How can one binder cover exposed nonpolar side chains while also satisfying the charges around them? This site on a flavin reductase from Micromonosporaceae poses that problem, mixing aromatic, aliphatic, acidic and basic residues across its helices and loops. The binder is a nanobody. All structures and outcomes here are inferred by computation, not measured.

Target sequence: MRPLWRCRVCGAQWPCQPARLALLVEYRADRTALLIYLSILMAEASAQLSQLNGSADAEDLIERFLSWARAR

Starting nanobody: QVQLVESGGGLVQAGGSLRLSCAASGRTISDYNMGWFRQAQGKEREFVATIFAIAPFTYYTNSVKGRFTISRDDATNTVYLQMNSLKPEDTAIYYCAAGDPLGFRGFRSRRFYDYWGQGTQVTVSS

Structure prediction before any mutation:
């Protein structure tokens, strides 16, 4: 749920744990496509969350959006 | 609620061009990933292209890269598919679809998209 970036189903920060697991399964044969998609979403989140909070920590965003998808 | 209506299909000779339109109502398309799928007779509905809600990012299935262009006009709430260099293999019913970018499915999967149009027939003759 943009611009707050929360899961519509569970209310946690998106991507929530169920969303992470589902996306890993969906893209199991094409991890590069998943990383491209998540990078696009991270860019939007960075812009929107920076406006709400005055800043957004790049390390936190990378951990939230990308780190869990790289190592699988 | 999003309602989607496709138009612009028809009969065209191989090598020709068509432009499909998908008019949306109920909500603005700027909140959704918008996609085109197609279904040839006797086959399952397959992914063609998507335009992401964020900026002008697009993604195409390999068989249409360089020939098809997806675009959108937020002012008229309409998505387009420009189809050039058409081949008989492109003959299908083309469906417009809209999906929440923060979902649980991949954007190439039919299951990513919650809203669908009725479809428009494209027939490419040799």
């Amino acid at each position: 749920m943009r611009p707050l970036w929360r899961c519509r189903v569970c209310g946690a920060q998106w991507p929530c744990q169920p969303a992470r697991l589902a996306l890993l399964v969906e893209y199991r044969a094409d991890r590069t496509a998943l990383l491209i998609y998540l990078s696009i979403l991270m860019a939007e989140a960075s812009a929107q969350l920076s406006q709400l909070n005055g800043s957004a920590d790049a390390e936190d965003l990378i951990e939230r959006f990308l780190s869990w998808a790289r190592a699988r | 609620q999003v309602q989607l209506v496709e138009s612009g299909g028809g009969l065209v000779q191989a090598g020709g061009s068509l432009r499909l339109s998908c008019a949306a109502s109920g909500r603005t398309i700027s909140d959704y990933n918008m996609g085109w799928f197609r279904q040839a007779q006797g086959k399952e509905r397959e992914f063609v292209a998507t335009i992401f809600a964020i900026a002008p990012f697009t993604y195409y299935t390999n068989s249409v890269k360089g020939r098809f262009t997806i675009s959108r006009d937020d002012a008229t709430n309409t998505v387009y598919l420009q189809m050039n260099s058409l081949k008989p293999e492109d003959t299908a019913i083309y469906y417009c679809a809209a999906g929440d970018p923060l979902g649980f499915r991949g954007f190439r999967s039919r299951r990513f998209y919650d809203y669908w149009g009725q479809g428009t027939q494209v027939t490419v003759s040799s």

Numbering is sequential along each chain, not by an antibody scheme. Mutated residues are the nanobody's; the residues they touch are the target's.

## Design 1

Problem: In CDR2, F52 rests on target Y37 and I40, and I54 on E44; CDR1's S30 has no steady partner. What do S30->N, F52->G and I54->V do?

Solution: The modelled interface rates about the same, so the starting design stays. No reliable pose emerges to explain why.

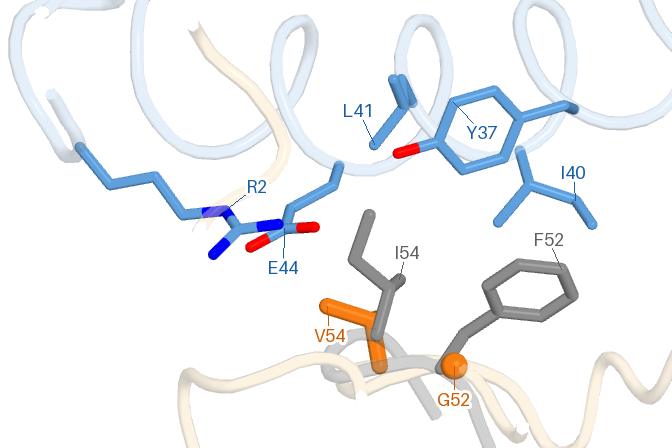
I54->V and F52->G, with old side chains gray, new ones orange, and target residues including Y37, I40 and E44 blue. Throughout, dashed lines are the polar contacts of just the one model drawn; the description keeps to bonds found in a majority of the models.

## Design 2

Problem: I54 meets target E44, and CDR3's F112 grazes Y37. What about I54->V with F112->D?

Solution: The modelled interface improves, making this the best design so far. V54 reaches both I40 and E44, D112 has no steady partner, and nanobody N33 gains a hydrogen bond to Y37. Valine may fit the helix better, though either mutation could be responsible.

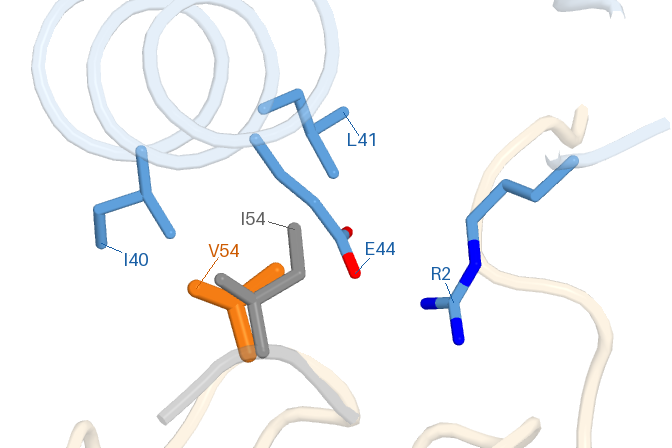
I54->V beside target I40 and E44.

## Design 3

Problem: In CDR3, L102 contacts target M1, W5 and W14, F104 fills a patch including C7, V9, C16 and P18, and F107 meets Y27 and Y37. How do L102->F, F104->Y and F107->P fare?

Solution: The modelled interface deteriorates sharply, leaving no reliable pose. Proline removes an aromatic ring and a backbone NH, a plausible but unisolated cause.

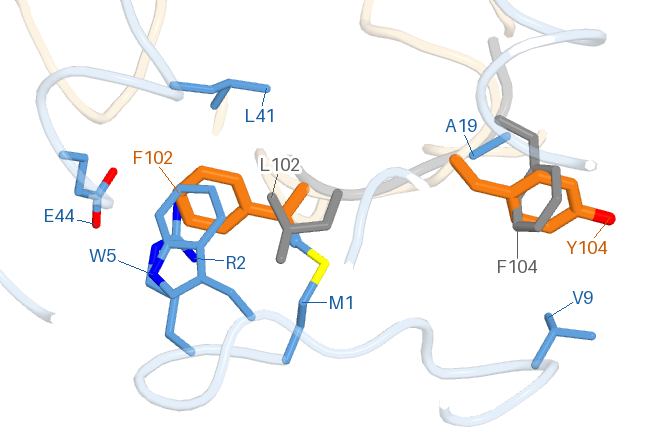
L102->F and F104->Y near target W5, V9 and A19.

## Design 4

Problem: CDR3's D100 pairs with target R8, F104 covers the cysteine patch, and G106 brushes L23, Y27 and Y37. What follows D100->F, F104->Q and G106->K?

Solution: A large deterioration follows, with no dependable pose. Losing a charge pair, making the patch contact polar and adding bulk could each contribute.

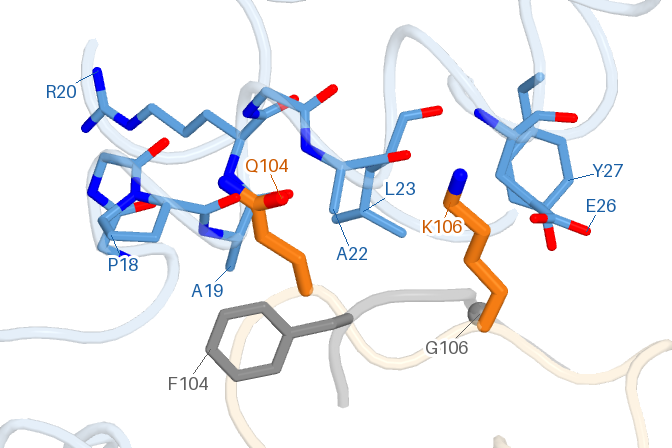
F104->Q and G106->K, laid onto the earlier pose near target P18, L23 and E26.

## Design 5

Problem: CDR1's D31 and CDR3's D100 form salt bridges with target R2 and R8, respectively. What happens with D31->L and D100->R?

Solution: The modelled interface deteriorates greatly. The pose is uncertain, but neither replacement can keep its salt bridge, and R100 may repel R8.

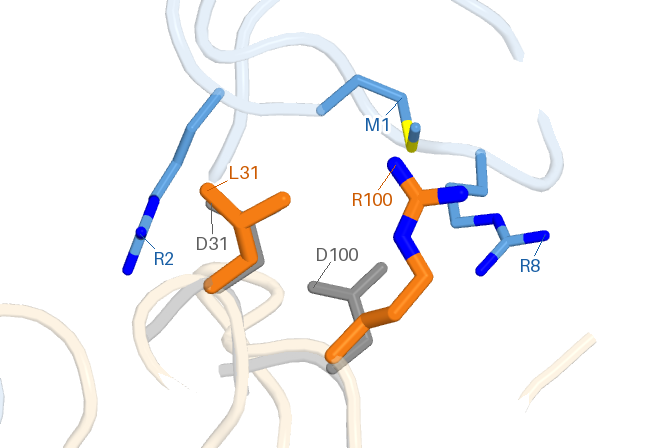
D100->R and D31->L, laid onto the earlier pose near target R2 and R8.

## Design 6

Problem: D31 pairs with target R2, L102 lies against W5 and W14, and F104 occupies the cysteine patch. What about D31->S, L102->Y and F104->I?

Solution: Here the modelled interface deteriorates steeply, without a trustworthy pose. Reshaping both hydrophobic contacts while removing a charge may be too disruptive.

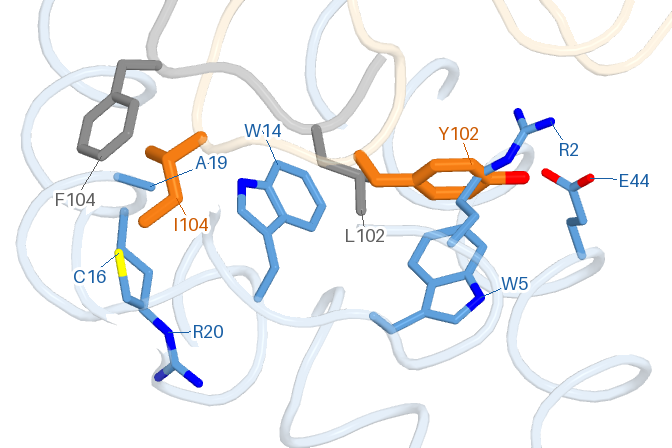
F104->I and L102->Y near target W5, W14 and C16.

## Design 7

Problem: In CDR3, G103's backbone hydrogen-bonds to target W14, F104 covers the cysteine patch, and R105 pairs with E26. What do G103->S, F104->Y and R105->G bring?

Solution: The modelled interface improves greatly, and all three carry forward. S103 keeps the W14 bond, Y104 retains most of the patch, and G105 gives up the salt bridge. New backbone hydrogen bonds link nanobody L102 to target R8, and nanobody G106 and R108 to E26, while some others disappear. Glycine may let the loop resettle, but no mutation is isolated.

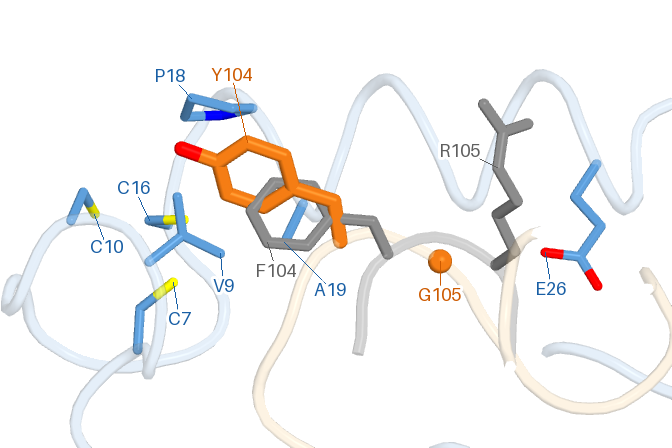
F104->Y and R105->G near target V9, C16 and E26.

## Design 8

Problem: V54 touches target I40 and E44, while the G106 and S109 backbones bond to E26. How do V54->A, G106->I and S109->Y compare?

Solution: Against design 7, the modelled interface deteriorates sharply. No pose is reliable; bulkier residues might distort the turn beside E26.

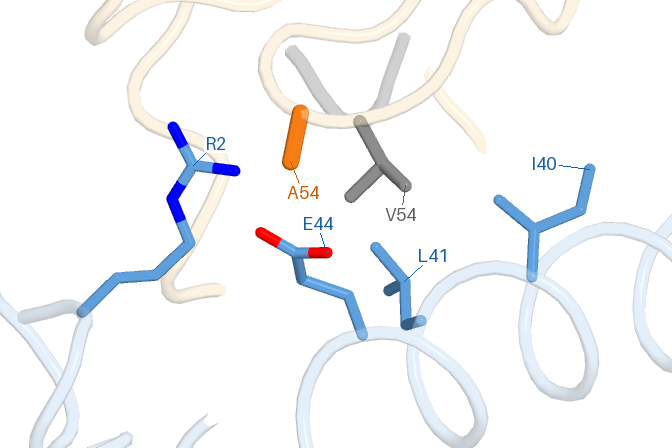
V54->A, laid onto the earlier pose near target I40 and E44.

## Design 9

Problem: F52 contacts target Y37 and I40, G105 skims the helix bearing E26, and R108 pairs with D30. What comes of F52->Y, G105->F and R108->Y?

Solution: The modelled interface deteriorates heavily. Y52 bonds to Y27, F105 meets V9, and Y108 rests on E26 without the D30 bridge. These changed partners suggest the rings displace the binder.

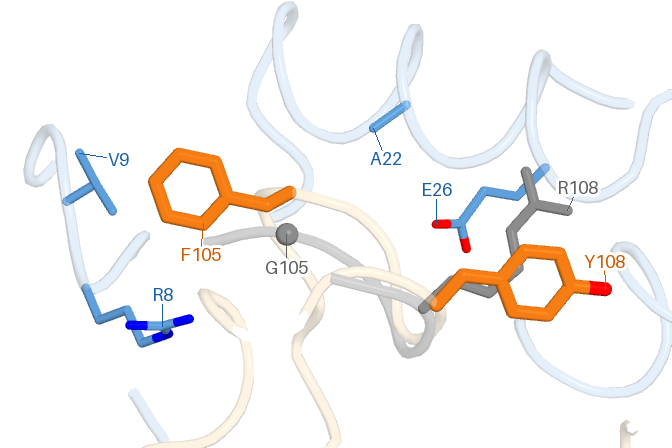
R108->Y and G105->F near target V9 and E26, with the old binder laid onto the new pose.

## Design 10

Problem: CDR2's F57 touches target I40, G105 grazes E26, and F107 lies against Y27 and Y37. What about F57->T, G105->S and F107->W?

Solution: A steep deterioration results. T57 keeps I40, S105 contacts E26 and Y27, and W107 adds A33. Backbone bonds to target R8 and E26 are lost, suggesting the loop shifts to fit larger residues.

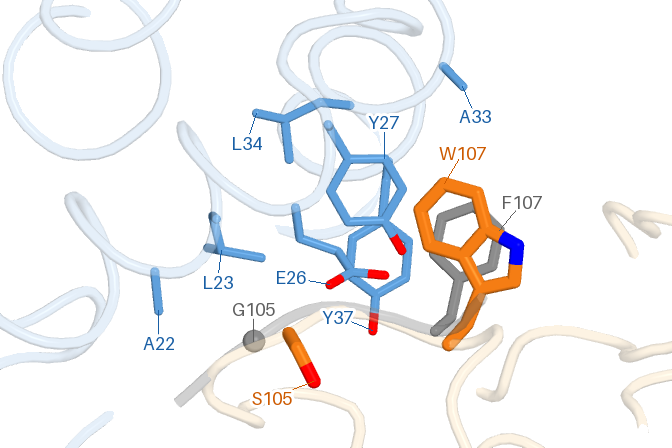
F107->W and G105->S near target E26, Y27 and Y37.

## Design 11

Problem: In CDR2, A53 brushes target R2 and A55 lacks a steady partner. What do A53->G and A55->V do?

Solution: The modelled interface deteriorates greatly. G53 makes no steady contact and V55 reaches I40 and E44, but nanobody V54 loses I40 and D31 its R2 bridge. The added valine may push its neighbours aside.

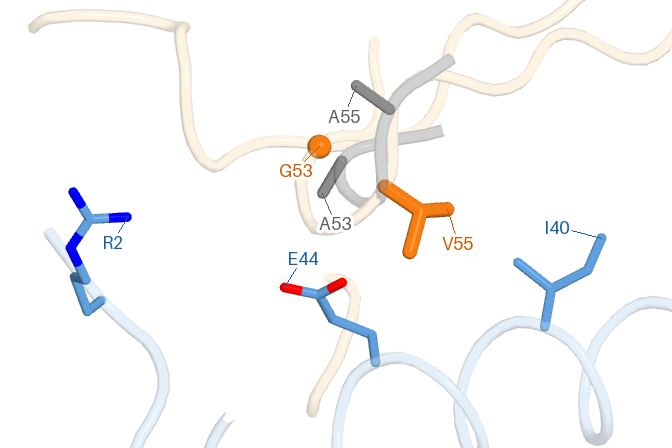
A55->V and A53->G near target R2, I40 and E44.

## Design 12

Problem: F57 meets target I40, Y104 covers the cysteine patch, and G106 bonds to E26. What follows F57->I, Y104->I and G106->R?

Solution: The modelled interface deteriorates severely, and the pose is unresolved. Isoleucine may cover less surface than a ring, and arginine may crowd the turn.

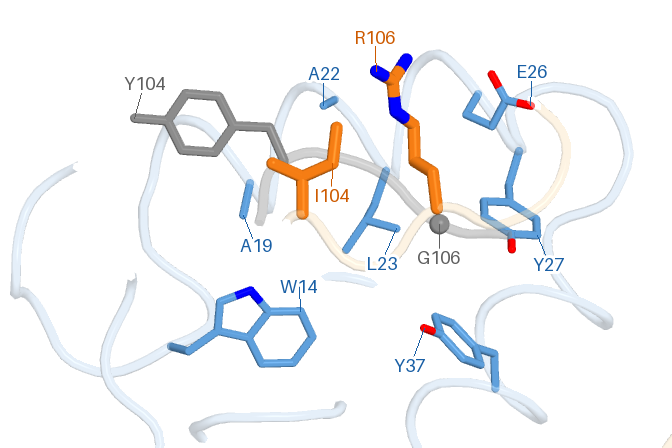
Y104->I and G106->R near target A19, L23 and E26.

## Design 13

Problem: D100 pairs with target R8, CDR3's Y115 grazes it, and S103 bonds to W14. How do D100->Q, S103->I and Y115->R fare?

Solution: Deterioration is large, with no credible pose. Removing an acid and adding a base beside R8 is probably unfavorable, as branching at 103 may be.

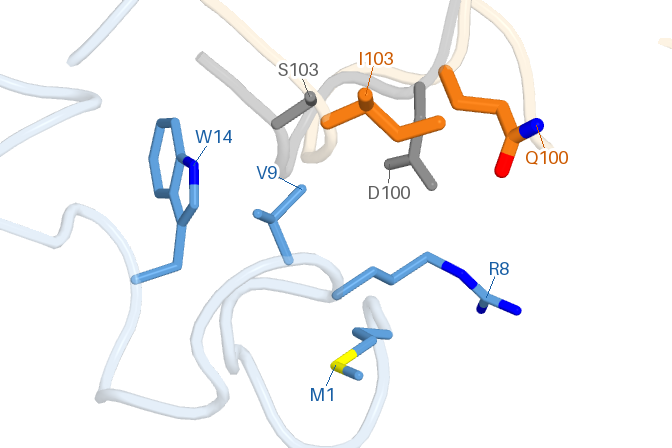
S103->I and D100->Q near target R8 and W14.

## Design 14

Problem: CDR2's Y59 rests on target A33, G105 skims E26, and F107 contacts Y27 and Y37. What about Y59->F, G105->S and F107->Y?

Solution: Conservative as they look, the modelled interface deteriorates sharply. No pose is dependable; the added hydroxyls may lack room against the helices.

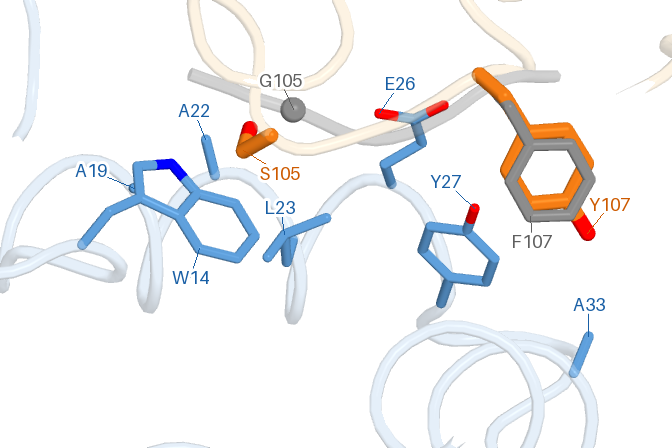
F107->Y and G105->S near target L23, E26 and Y27.

## Design 15

Problem: A53 grazes target R2, Y59 touches A33, and Y104 spans the cysteine patch. What do A53->T, Y59->I and Y104->H yield?

Solution: The modelled interface deteriorates. T53 hydrogen-bonds to R2 and I59 meets Y27, but H104 loses C16 and A19, and nanobody D31 its R2 bridge. The losses apparently outweigh the gains.

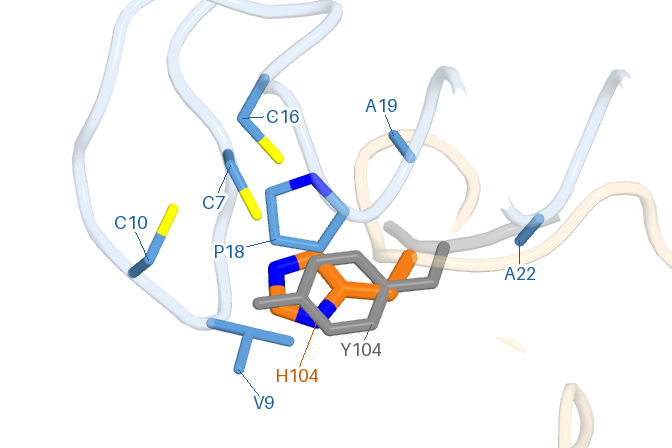
Y104->H near target C7, V9 and P18.

## Design 16

Problem: F52 lies against target Y37 and I40, A53 brushes R2, and A55 has no steady partner. What happens with F52->S, A53->G and A55->V?

Solution: The modelled interface improves, and this becomes the best design so far. S52 and G53 only skim the helix, V55 covers I40, and nanobody D31 gains a backbone bond to R2. Only F52->S separates this from design 11, so shrinking position 52 probably lets the loop accommodate the other two mutations.

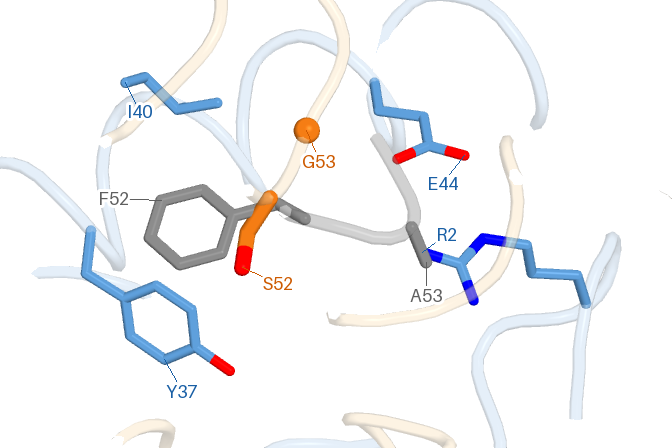
F52->S and A53->G near target Y37, I40 and E44.

## Design 17

Problem: V55 touches target I40, Y59 hydrogen-bonds to D30, and S103 to W14. What do V55->T, Y59->H and S103->L change?

Solution: Relative to design 16, the modelled interface deteriorates greatly. T55 keeps I40, H59 scarcely reaches D30, and L103 trades its W14 bond for contact with R8. Leucine may displace nanobody D100 and D114, which both lose contacts with R8.

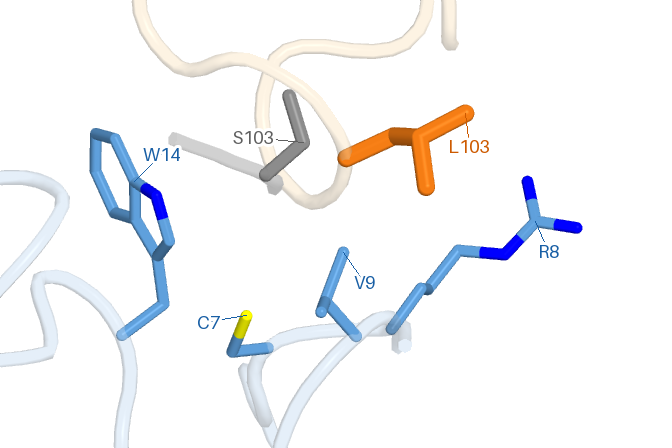
S103->L near target R8 and W14.

## Design 18

Problem: P101 grazes target R2 and W14, L102 contacts M1, W5 and W14, and F107 meets Y27 and Y37. What follows P101->R, L102->F and F107->P?

Solution: The modelled interface deteriorates sharply, without a reliable pose. Relocating proline may reshape CDR3, and R101 could repel R2.

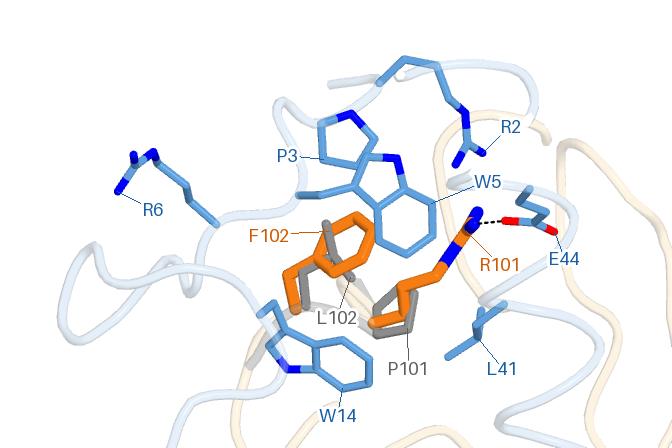
L102->F and P101->R near target R2, W5 and W14.

## What the predictions favor

Design 16 is the overall best, with a modelled interface greatly improved over the start. It carries F52->S, A53->G, I54->V, A55->V, G103->S, F104->Y, R105->G and F112->D.

Final nanobody: QVQLVESGGGLVQAGGSLRLSCAASGRTISDYNMGWFRQAQGKEREFVATISGVVPFTYYTNSVKGRFTISRDDATNTVYLQMNSLKPEDTAIYYCAAGDPLSYGGFRSRRDYDYWGQGTQVTVSS

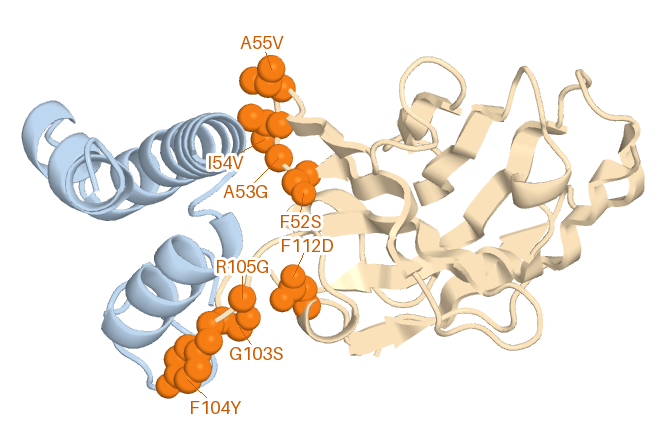
The final complex, with the target pale blue, the binder pale orange and changed side chains as orange spheres.

The predictions favor three hydrophobic anchors in CDR3: leucine at 102 against target M1, W5 and W14, tyrosine or phenylalanine at 104 on the cysteine patch, and phenylalanine at 107 against Y27 and Y37. Between them they favor small residues, with serine or glycine at 103 and glycine at 105 and 106. In CDR2, valines at 54 and 55 and phenylalanine at 57 cover the helix bearing target I40, with G53 and V55 favored when 52 is small.

Around this core, they favor complementary polar groups: nanobody D31 by target R2, D100 and D114 by target R8, and Y59, R108, S109 and R111 by target E26 or D30. Because mutations came in groups, single-position preferences remain inferences. The predictions argue against removing those acids, crowding the CDR3 turn, enlarging 102, or giving up the rings at 104 and 107.